# Mutating a minibinder against adenosylmethionine decarboxylase

The target is adenosylmethionine decarboxylase from Rhodobacterales.

Target sequence: MDQFIPGTHLLIDHRGGKGMTDAALLEKVMRGAAEAAGATVLSAHFHSFPDRAGVTGVLLLAESHISVHTWPEHDYAAFDIFVCGEGTGKKAADYLARALLPDWTQIRAVQRNHFSHPVS

Starting binder sequence: GRLGVFEISFSTKMSYEDVLEYAKEKIKEYFPDASEEEQQKMFDEVKERMEKKGKEDPIARFFIILDVLL

In silico complex, binder last:
């Protein structure tokens, strides 16, 4: 029985970073992150919210996706990186951090289709 | 050992020494079944990479820890 391991999903929190109200900058940076991971961008969709100035956006990749949602009023941005391949998502995350310069960041890494037992 | 879920937090205001202590605690948290010797080997790997790449690069410190744990 073959076990398919699609990769690691990175859930990323930024506080104090740049670009939280700037959809064009976020798209540019996220395209750079995809390139750093060796991913191929299929399409990009970004939306600015005029009432709170936040941004939501997604890059659809041949290798999966990268997404963002920002809350400028809370100085917070959430990114979601899923790029298949060992270690490739970390390159995208590193690019985001260096480009947006958050004061605080958190990454939760989740292996997809991981088969784990209750006792090690 | 590789686990299914890891969580690493970083502030650019953490001192070099605080980052090392954080790494030690995360190794214990994510590899509780590893022997003390195995945990020490993981921590020694973090220390070595921190000495080489992490002294002047706070972002590198974060990704060193992530890479060793993940």
């Amino acid at each position: 029985m073959d076990q398919f391991i699609p990769g690691t999903h990175l859930l990323i929190d930024h506080r104090g970073g740049k670009g939280m109200t700037d959809a064009a900058l976020l798209e540019k940076v996220m395209r750079g992150a995809a390139e750093a991971a060796g991913a191929t961008v299929l399409s990009a969709h970004f939306h600015s919210f005029p009432d709170r100035a936040g941004v939501t956006g997604v890059l659809l990749l041949a290798e999966s996706h990268i997404s963002v949602h920002t809350w400028p009023e809370h100085d917070y941005a959430a990114f979601d990186i899923f790029v298949c391949g060992e270690g490739t998502g970390k390159k995208a995350a590193d690019y985001l951090a260096r480009a947006l310069l958050p004061d605080w960041t958190q990454i939760r890494a989740v292996q997809r289709n991981h088969f784990s037992h209750p006792v090690s | 050992g590789r686990l299914g879920v890891f969580e690493i937090s970083f502030s650019t205001k953490m001192s070099y020494e605080d980052v090392l202590e954080y790494a030690k605690e995360k190794i214990k948290e994510y590899f509780p079944d590893a022997s003390e010797e195995e945990q020490q080997k993981m921590f020694d790997e973090v220390k070595e990479r921190m000495e080489k790449k992490g002294k002047e690069d706070p972002i590198a410190r974060f990704f060193i820890i992530l890479d060793v744990l993940l």

All structures and outcomes below are predictions from a structural model, plausible but untested by experiment.

## Leucine 3 to isoleucine and isoleucine 8 to asparagine

Together these mutations reduce predicted binding. In the starting binder, Leu3 lies in a loop grazing target His114, and Ile8 lies in a strand whose backbone hydrogen-bonds to that of target Ile107. The candidate cannot be placed reliably on the target. Asparagine is polar and a poor strand former, so it may unsettle the pairing, but its effect is not isolated.

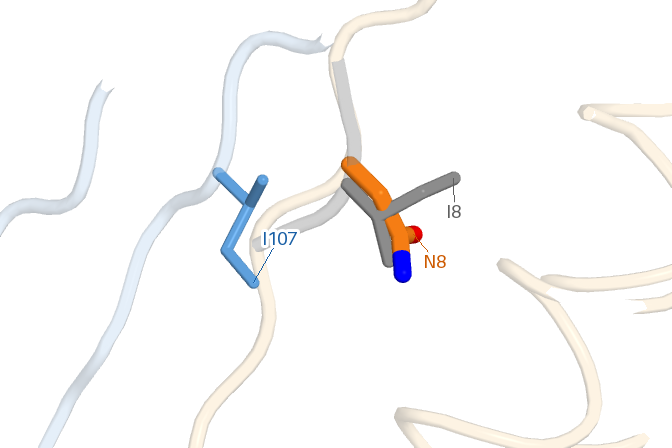
Isoleucine 8 to asparagine beside target Ile107, with the old side chain gray, the new one orange and the target blue. Only one of the repeated predictions is pictured each time, with dashes for its possible hydrogen bonds; only those that persist from model to model count as bonds in the text.

## Aspartate 57 to tyrosine and phenylalanine 63 to tyrosine

Computed binding goes down with the two tyrosines. Binder Asp57, in a loop, originally forms a salt bridge with target Arg98, while Phe63, in the binder's third helix, rests against target Ala93, Asp94 and Ile107. No dependable bound arrangement emerges for the candidate. Either the missing charge or a hydroxyl pushed into a snug site could be responsible.

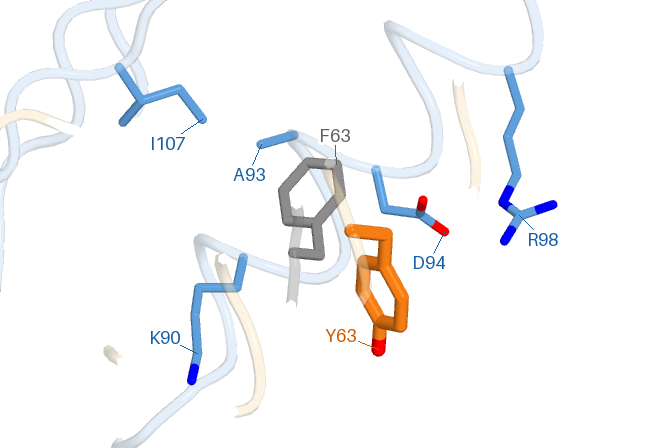
Phenylalanine 63 to tyrosine, with target Lys90, Ala93, Asp94, Arg98 and Ile107.

## Isoleucine 8 to tryptophan

Tryptophan at binder position 8 gives a predicted loss. The backbone bond to target Ile107 survives, while packing against target Arg108 shifts from binder Val5 to Glu7. These contacts do not clearly explain the loss, though the large ring may be hard to accommodate.

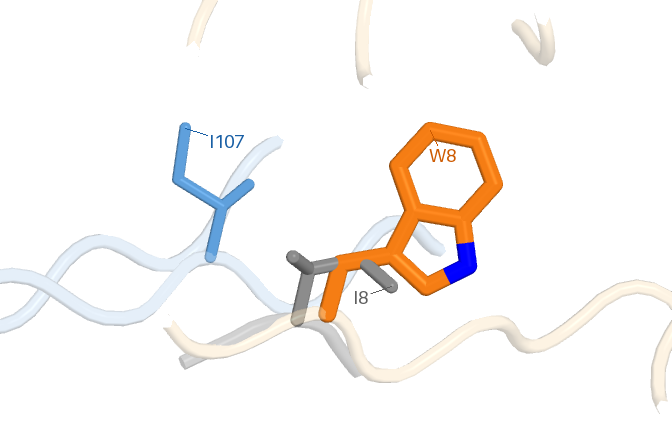
Isoleucine 8 to tryptophan beside target Ile107.

## Phenylalanine 10 to tyrosine

This mutation is predicted to stabilize the complex, and the candidate becomes the parent sequence. The strand residue keeps its backbone hydrogen bond with target Thr105 and now also packs against it. The added hydroxyl has no evident hydrogen-bond partner on the target, so a closer fit is the likelier explanation.

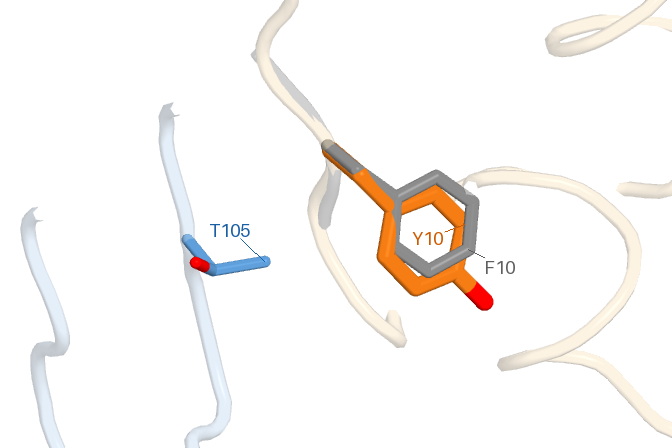
Phenylalanine 10 to tyrosine beside target Thr105.

## Phenylalanine 63 to leucine and aspartate 67 to glutamine

Predicted binding is weaker with this pair of helix mutations. Binder Phe63 spans target Ala93, Asp94, Ala97 and Ile107, whereas leucine reaches only Asp94. Binder Asp67 forms a salt bridge with target Lys90, which neutral glutamine hardly contacts. Both the smaller nonpolar surface and the lost charge pair may contribute.

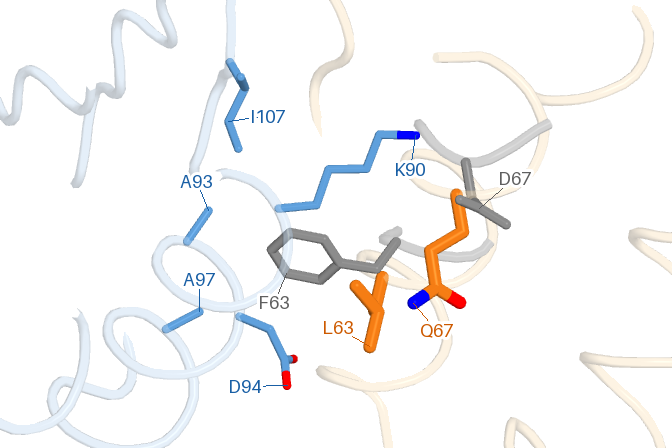
Phenylalanine 63 to leucine and aspartate 67 to glutamine, with target Lys90, Ala93, Asp94, Ala97 and Ile107.

## Leucine 3 to glutamate

Glutamate leaves predicted binding essentially unchanged and is not kept. Where leucine only brushes target His114, the new residue lies against it and makes a hydrogen bond involving the backbone. Binder Leu70 meanwhile loses contact with target Lys90. The changes may offset each other, or both may matter little.

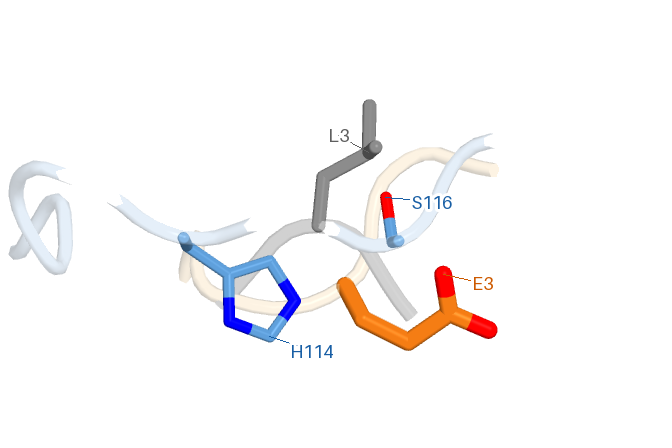
Leucine 3 to glutamate, with target His114 and Ser116.

## Phenylalanine 62 to lysine

A large predicted loss follows this helix mutation. Lysine still reaches target Thr105 and Ile107, as the ring does, although binder Leu70 again parts from target Lys90. Touching the same residues is evidently not enough: a flexible, charged chain probably fills this largely nonpolar site poorly and is costly to remove from water.

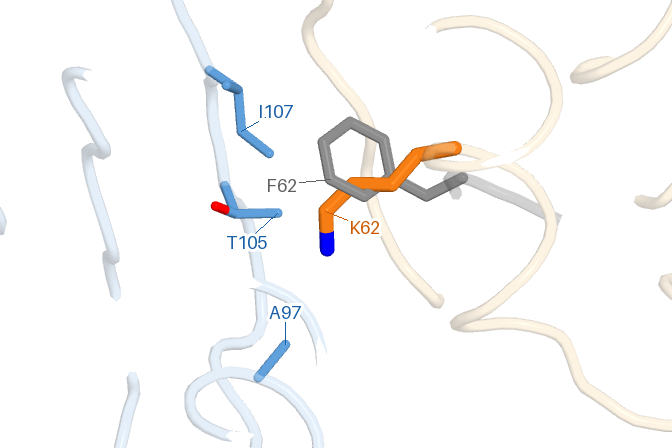
Phenylalanine 62 to lysine, with target Ala97, Thr105 and Ile107.

## Isoleucine 8 to leucine

Computed binding holds about level with leucine, and the parent sequence stays. The backbone bond to target Ile107 persists. Further along, binder Ser11 gains contact with target Trp104, and the side chain of binder Thr12 loses its hydrogen bond to the backbone of target Asp103. An aliphatic residue of equal size appears acceptable.

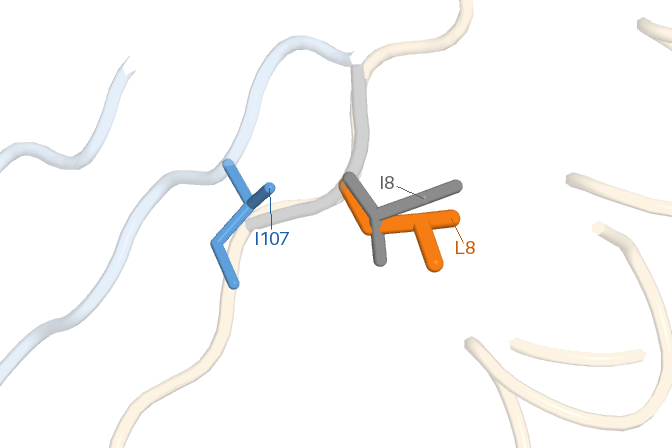
Isoleucine 8 to leucine beside target Ile107.

## Threonine 12 to tyrosine and phenylalanine 63 to methionine

The combination is predicted to destabilize the complex. In the binder's loop, Tyr12 keeps the backbone pairing and packing with target Asp103 and reaches Pro102 and Thr105, but lacks threonine's additional hydrogen bond. Binder Met63 retains target Ala93 and Asp94 while losing Ala97 and Ile107. Elsewhere, binder Asp67 gains packing with target Lys90, and binder Ser9 loses it with target Gln106. Every candidate replacing Phe63 fares worse, which suggests the ring matters, although each carries a second mutation.

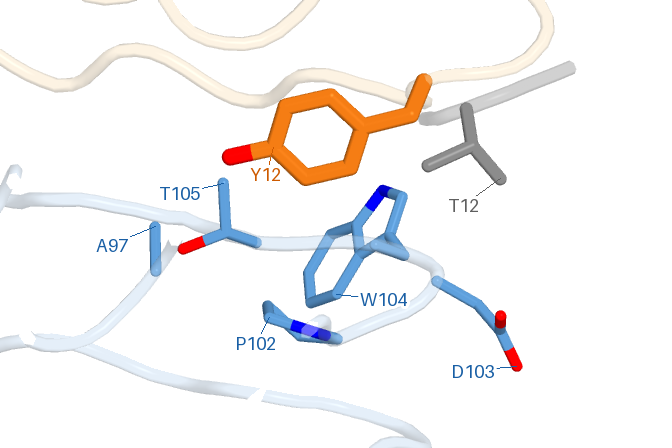
Threonine 12 to tyrosine, with target Pro102, Asp103, Trp104 and Thr105.

## Isoleucine 8 to valine

Valine makes no appreciable difference to predicted binding, so isoleucine remains. The backbone bond to target Ile107 is preserved. Because tryptophan also preserves that bond yet fares worse, the preference here seems to be for a modest aliphatic side chain.

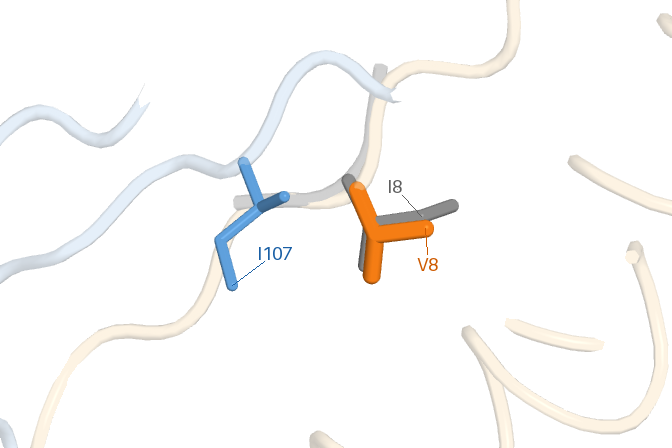
Isoleucine 8 to valine beside target Ile107.

## Glycine 4 to tyrosine and alanine 60 to glutamate

Predicted binding is reduced in this candidate. Binder Tyr4 keeps the loop's backbone bond with target Gln111 and adds contact with His114. In the binder's helix, Ala60 scarcely reaches target Arg98; glutamate forms a salt bridge with it but also approaches the negative charge of target Asp94. That repulsion may outweigh the new contacts, though a cost from tyrosine cannot be excluded.

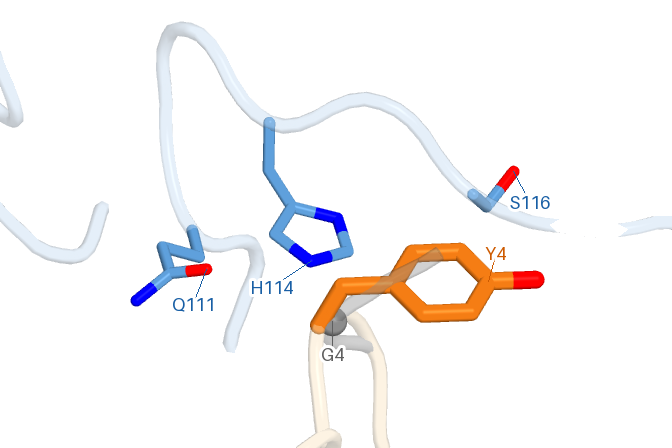
Glycine 4 to tyrosine, with target Gln111, His114 and Ser116.

## Phenylalanine 6 to leucine and isoleucine 59 to leucine

Computed binding goes up, and both leucines enter the parent sequence. In the binder's strand, Leu6 keeps the backbone bond with target Ala109 and adds packing against it. In the helix, Leu59 covers target Ala97 and Arg98, as isoleucine does. The gain could reflect the new packing or leucine's greater preference for helices; neither mutation is tested alone.

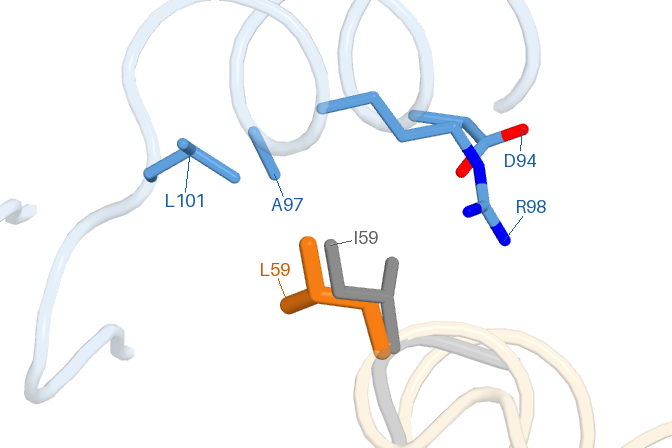
Isoleucine 59 to leucine, with target Asp94, Ala97, Arg98 and Leu101.

## Aspartate 67 to glycine

With glycine here, predicted binding is weaker. The salt bridge to target Lys90 disappears, as do the packing of binder Leu70 against that lysine and of binder Leu6 against target Ala109. Besides removing the charge, glycine probably loosens the end of the helix.

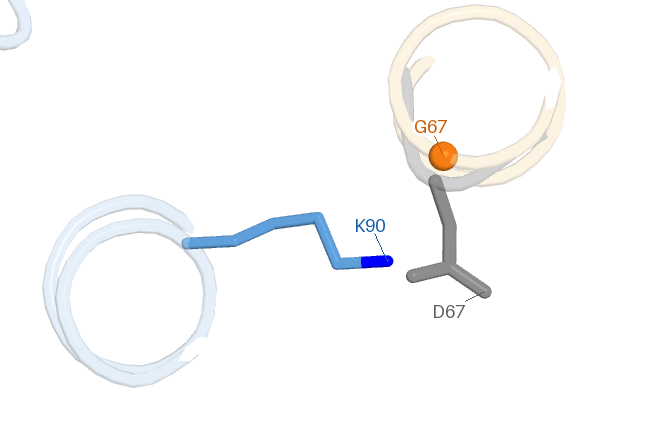
Aspartate 67 to glycine beside target Lys90.

## Leucine 3 to valine and leucine 66 to alanine

Computed binding goes down sharply with these smaller side chains. Binder position 3 loses the backbone hydrogen bond it now makes to target His114, and Ala66 hardly reaches target Lys90, against which leucine rests. Packing also lapses between binder Leu6 and target Ala109, and between binder Ser9 and target Trp104. A gap beneath the helix is a plausible cause, but valine may share responsibility.

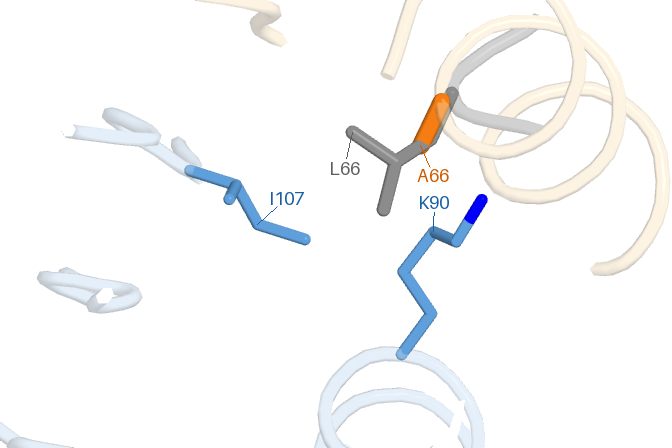
Leucine 66 to alanine, with target Lys90 and Ile107.

## Glycine 4 to alanine

Alanine brings a predicted gain and is carried into the parent sequence. The backbone bond with target Gln111 is retained, and binder Leu6 loses its packing against target Ala109, so the contacts do not explain the result. The methyl group may restrict the loop to a shape suited to pairing.

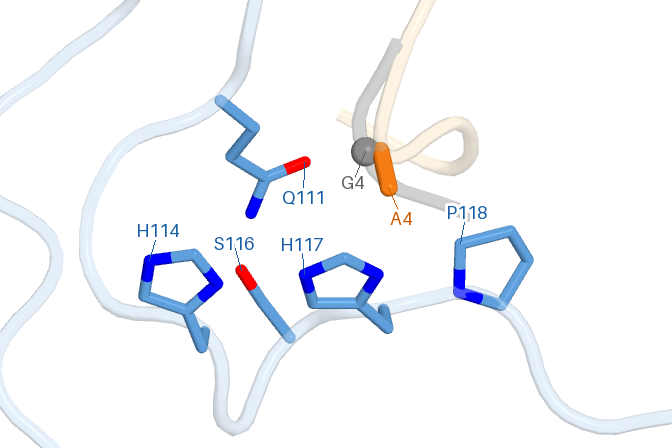
Glycine 4 to alanine, with target Gln111, His114, Ser116, His117 and Pro118.

## Serine 9 to threonine

This strand mutation is predicted to destabilize the complex greatly. Threonine keeps serine's contacts with target Trp104 and Gln106 and adds a hydrogen bond to Gln106. Binder Ser11 also gains contact with Trp104 and a bond to the backbone of target Asp103. However, binder Thr12 loses its backbone pairing and packing with Asp103, and binder Leu66 separates from target Ile107. The extra methyl group seems to shift the strand, trading valuable contacts for lesser ones.

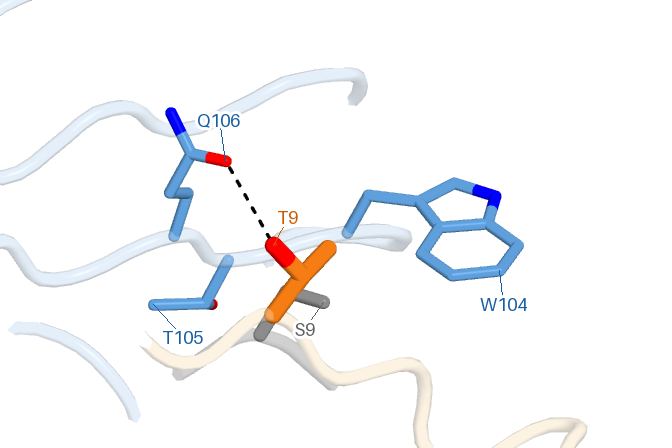
Serine 9 to threonine, with target Trp104, Thr105 and Gln106.

## The resulting design and what the target favors

The best design combines glycine 4 to alanine, phenylalanine 6 to leucine, phenylalanine 10 to tyrosine and isoleucine 59 to leucine. Its predicted binding is far stronger than that of the starting binder, and its interface is modelled with confidence.

Final binder sequence: GRLAVLEISYSTKMSYEDVLEYAKEKIKEYFPDASEEEQQKMFDEVKERMEKKGKEDPLARFFIILDVLL

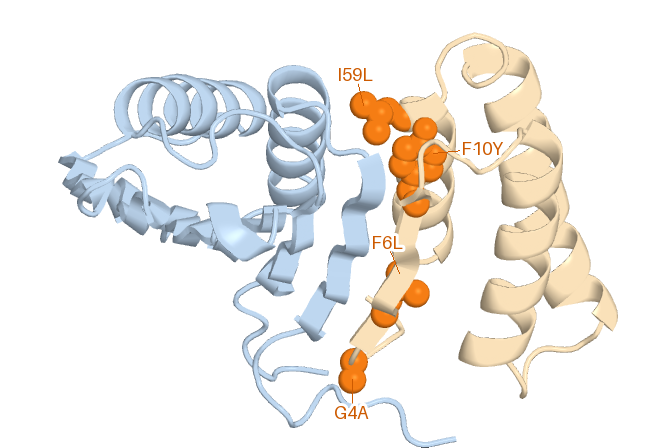
The final complex, with the target pale blue, the binder pale orange and the side chains that differ from the start as orange spheres.

The predictions favor a binder that pairs along the target's strand, with the backbones of binder positions 4, 6, 8, 10 and 12 bonded to target Gln111, Ala109, Ile107, Thr105 and Asp103, respectively. They prefer alanine at 4, a modest aliphatic residue at 8, serine at 9 and tyrosine at 10, with leucine at 6 favored in combination with leucine at 59. Binder Val5 and Glu7 add packing and a salt bridge at target Arg108.

They also favor a nonpolar helix face, in which binder Leu59, Phe62, Phe63 and Leu66 cover the target's helix and the neighboring Thr105 and Ile107. Aspartates at binder positions 57 and 67 flank this face and pair with target Arg98 and Lys90.

The predictions argue most directly against lysine at binder position 62, threonine at 9, tryptophan at 8 and glycine at 67. Paired mutations also caution against replacing Phe63, shrinking Leu66 or placing an acid near target Asp94. Extra peripheral contacts appear less valuable than intact strand pairing and a well-filled helix face.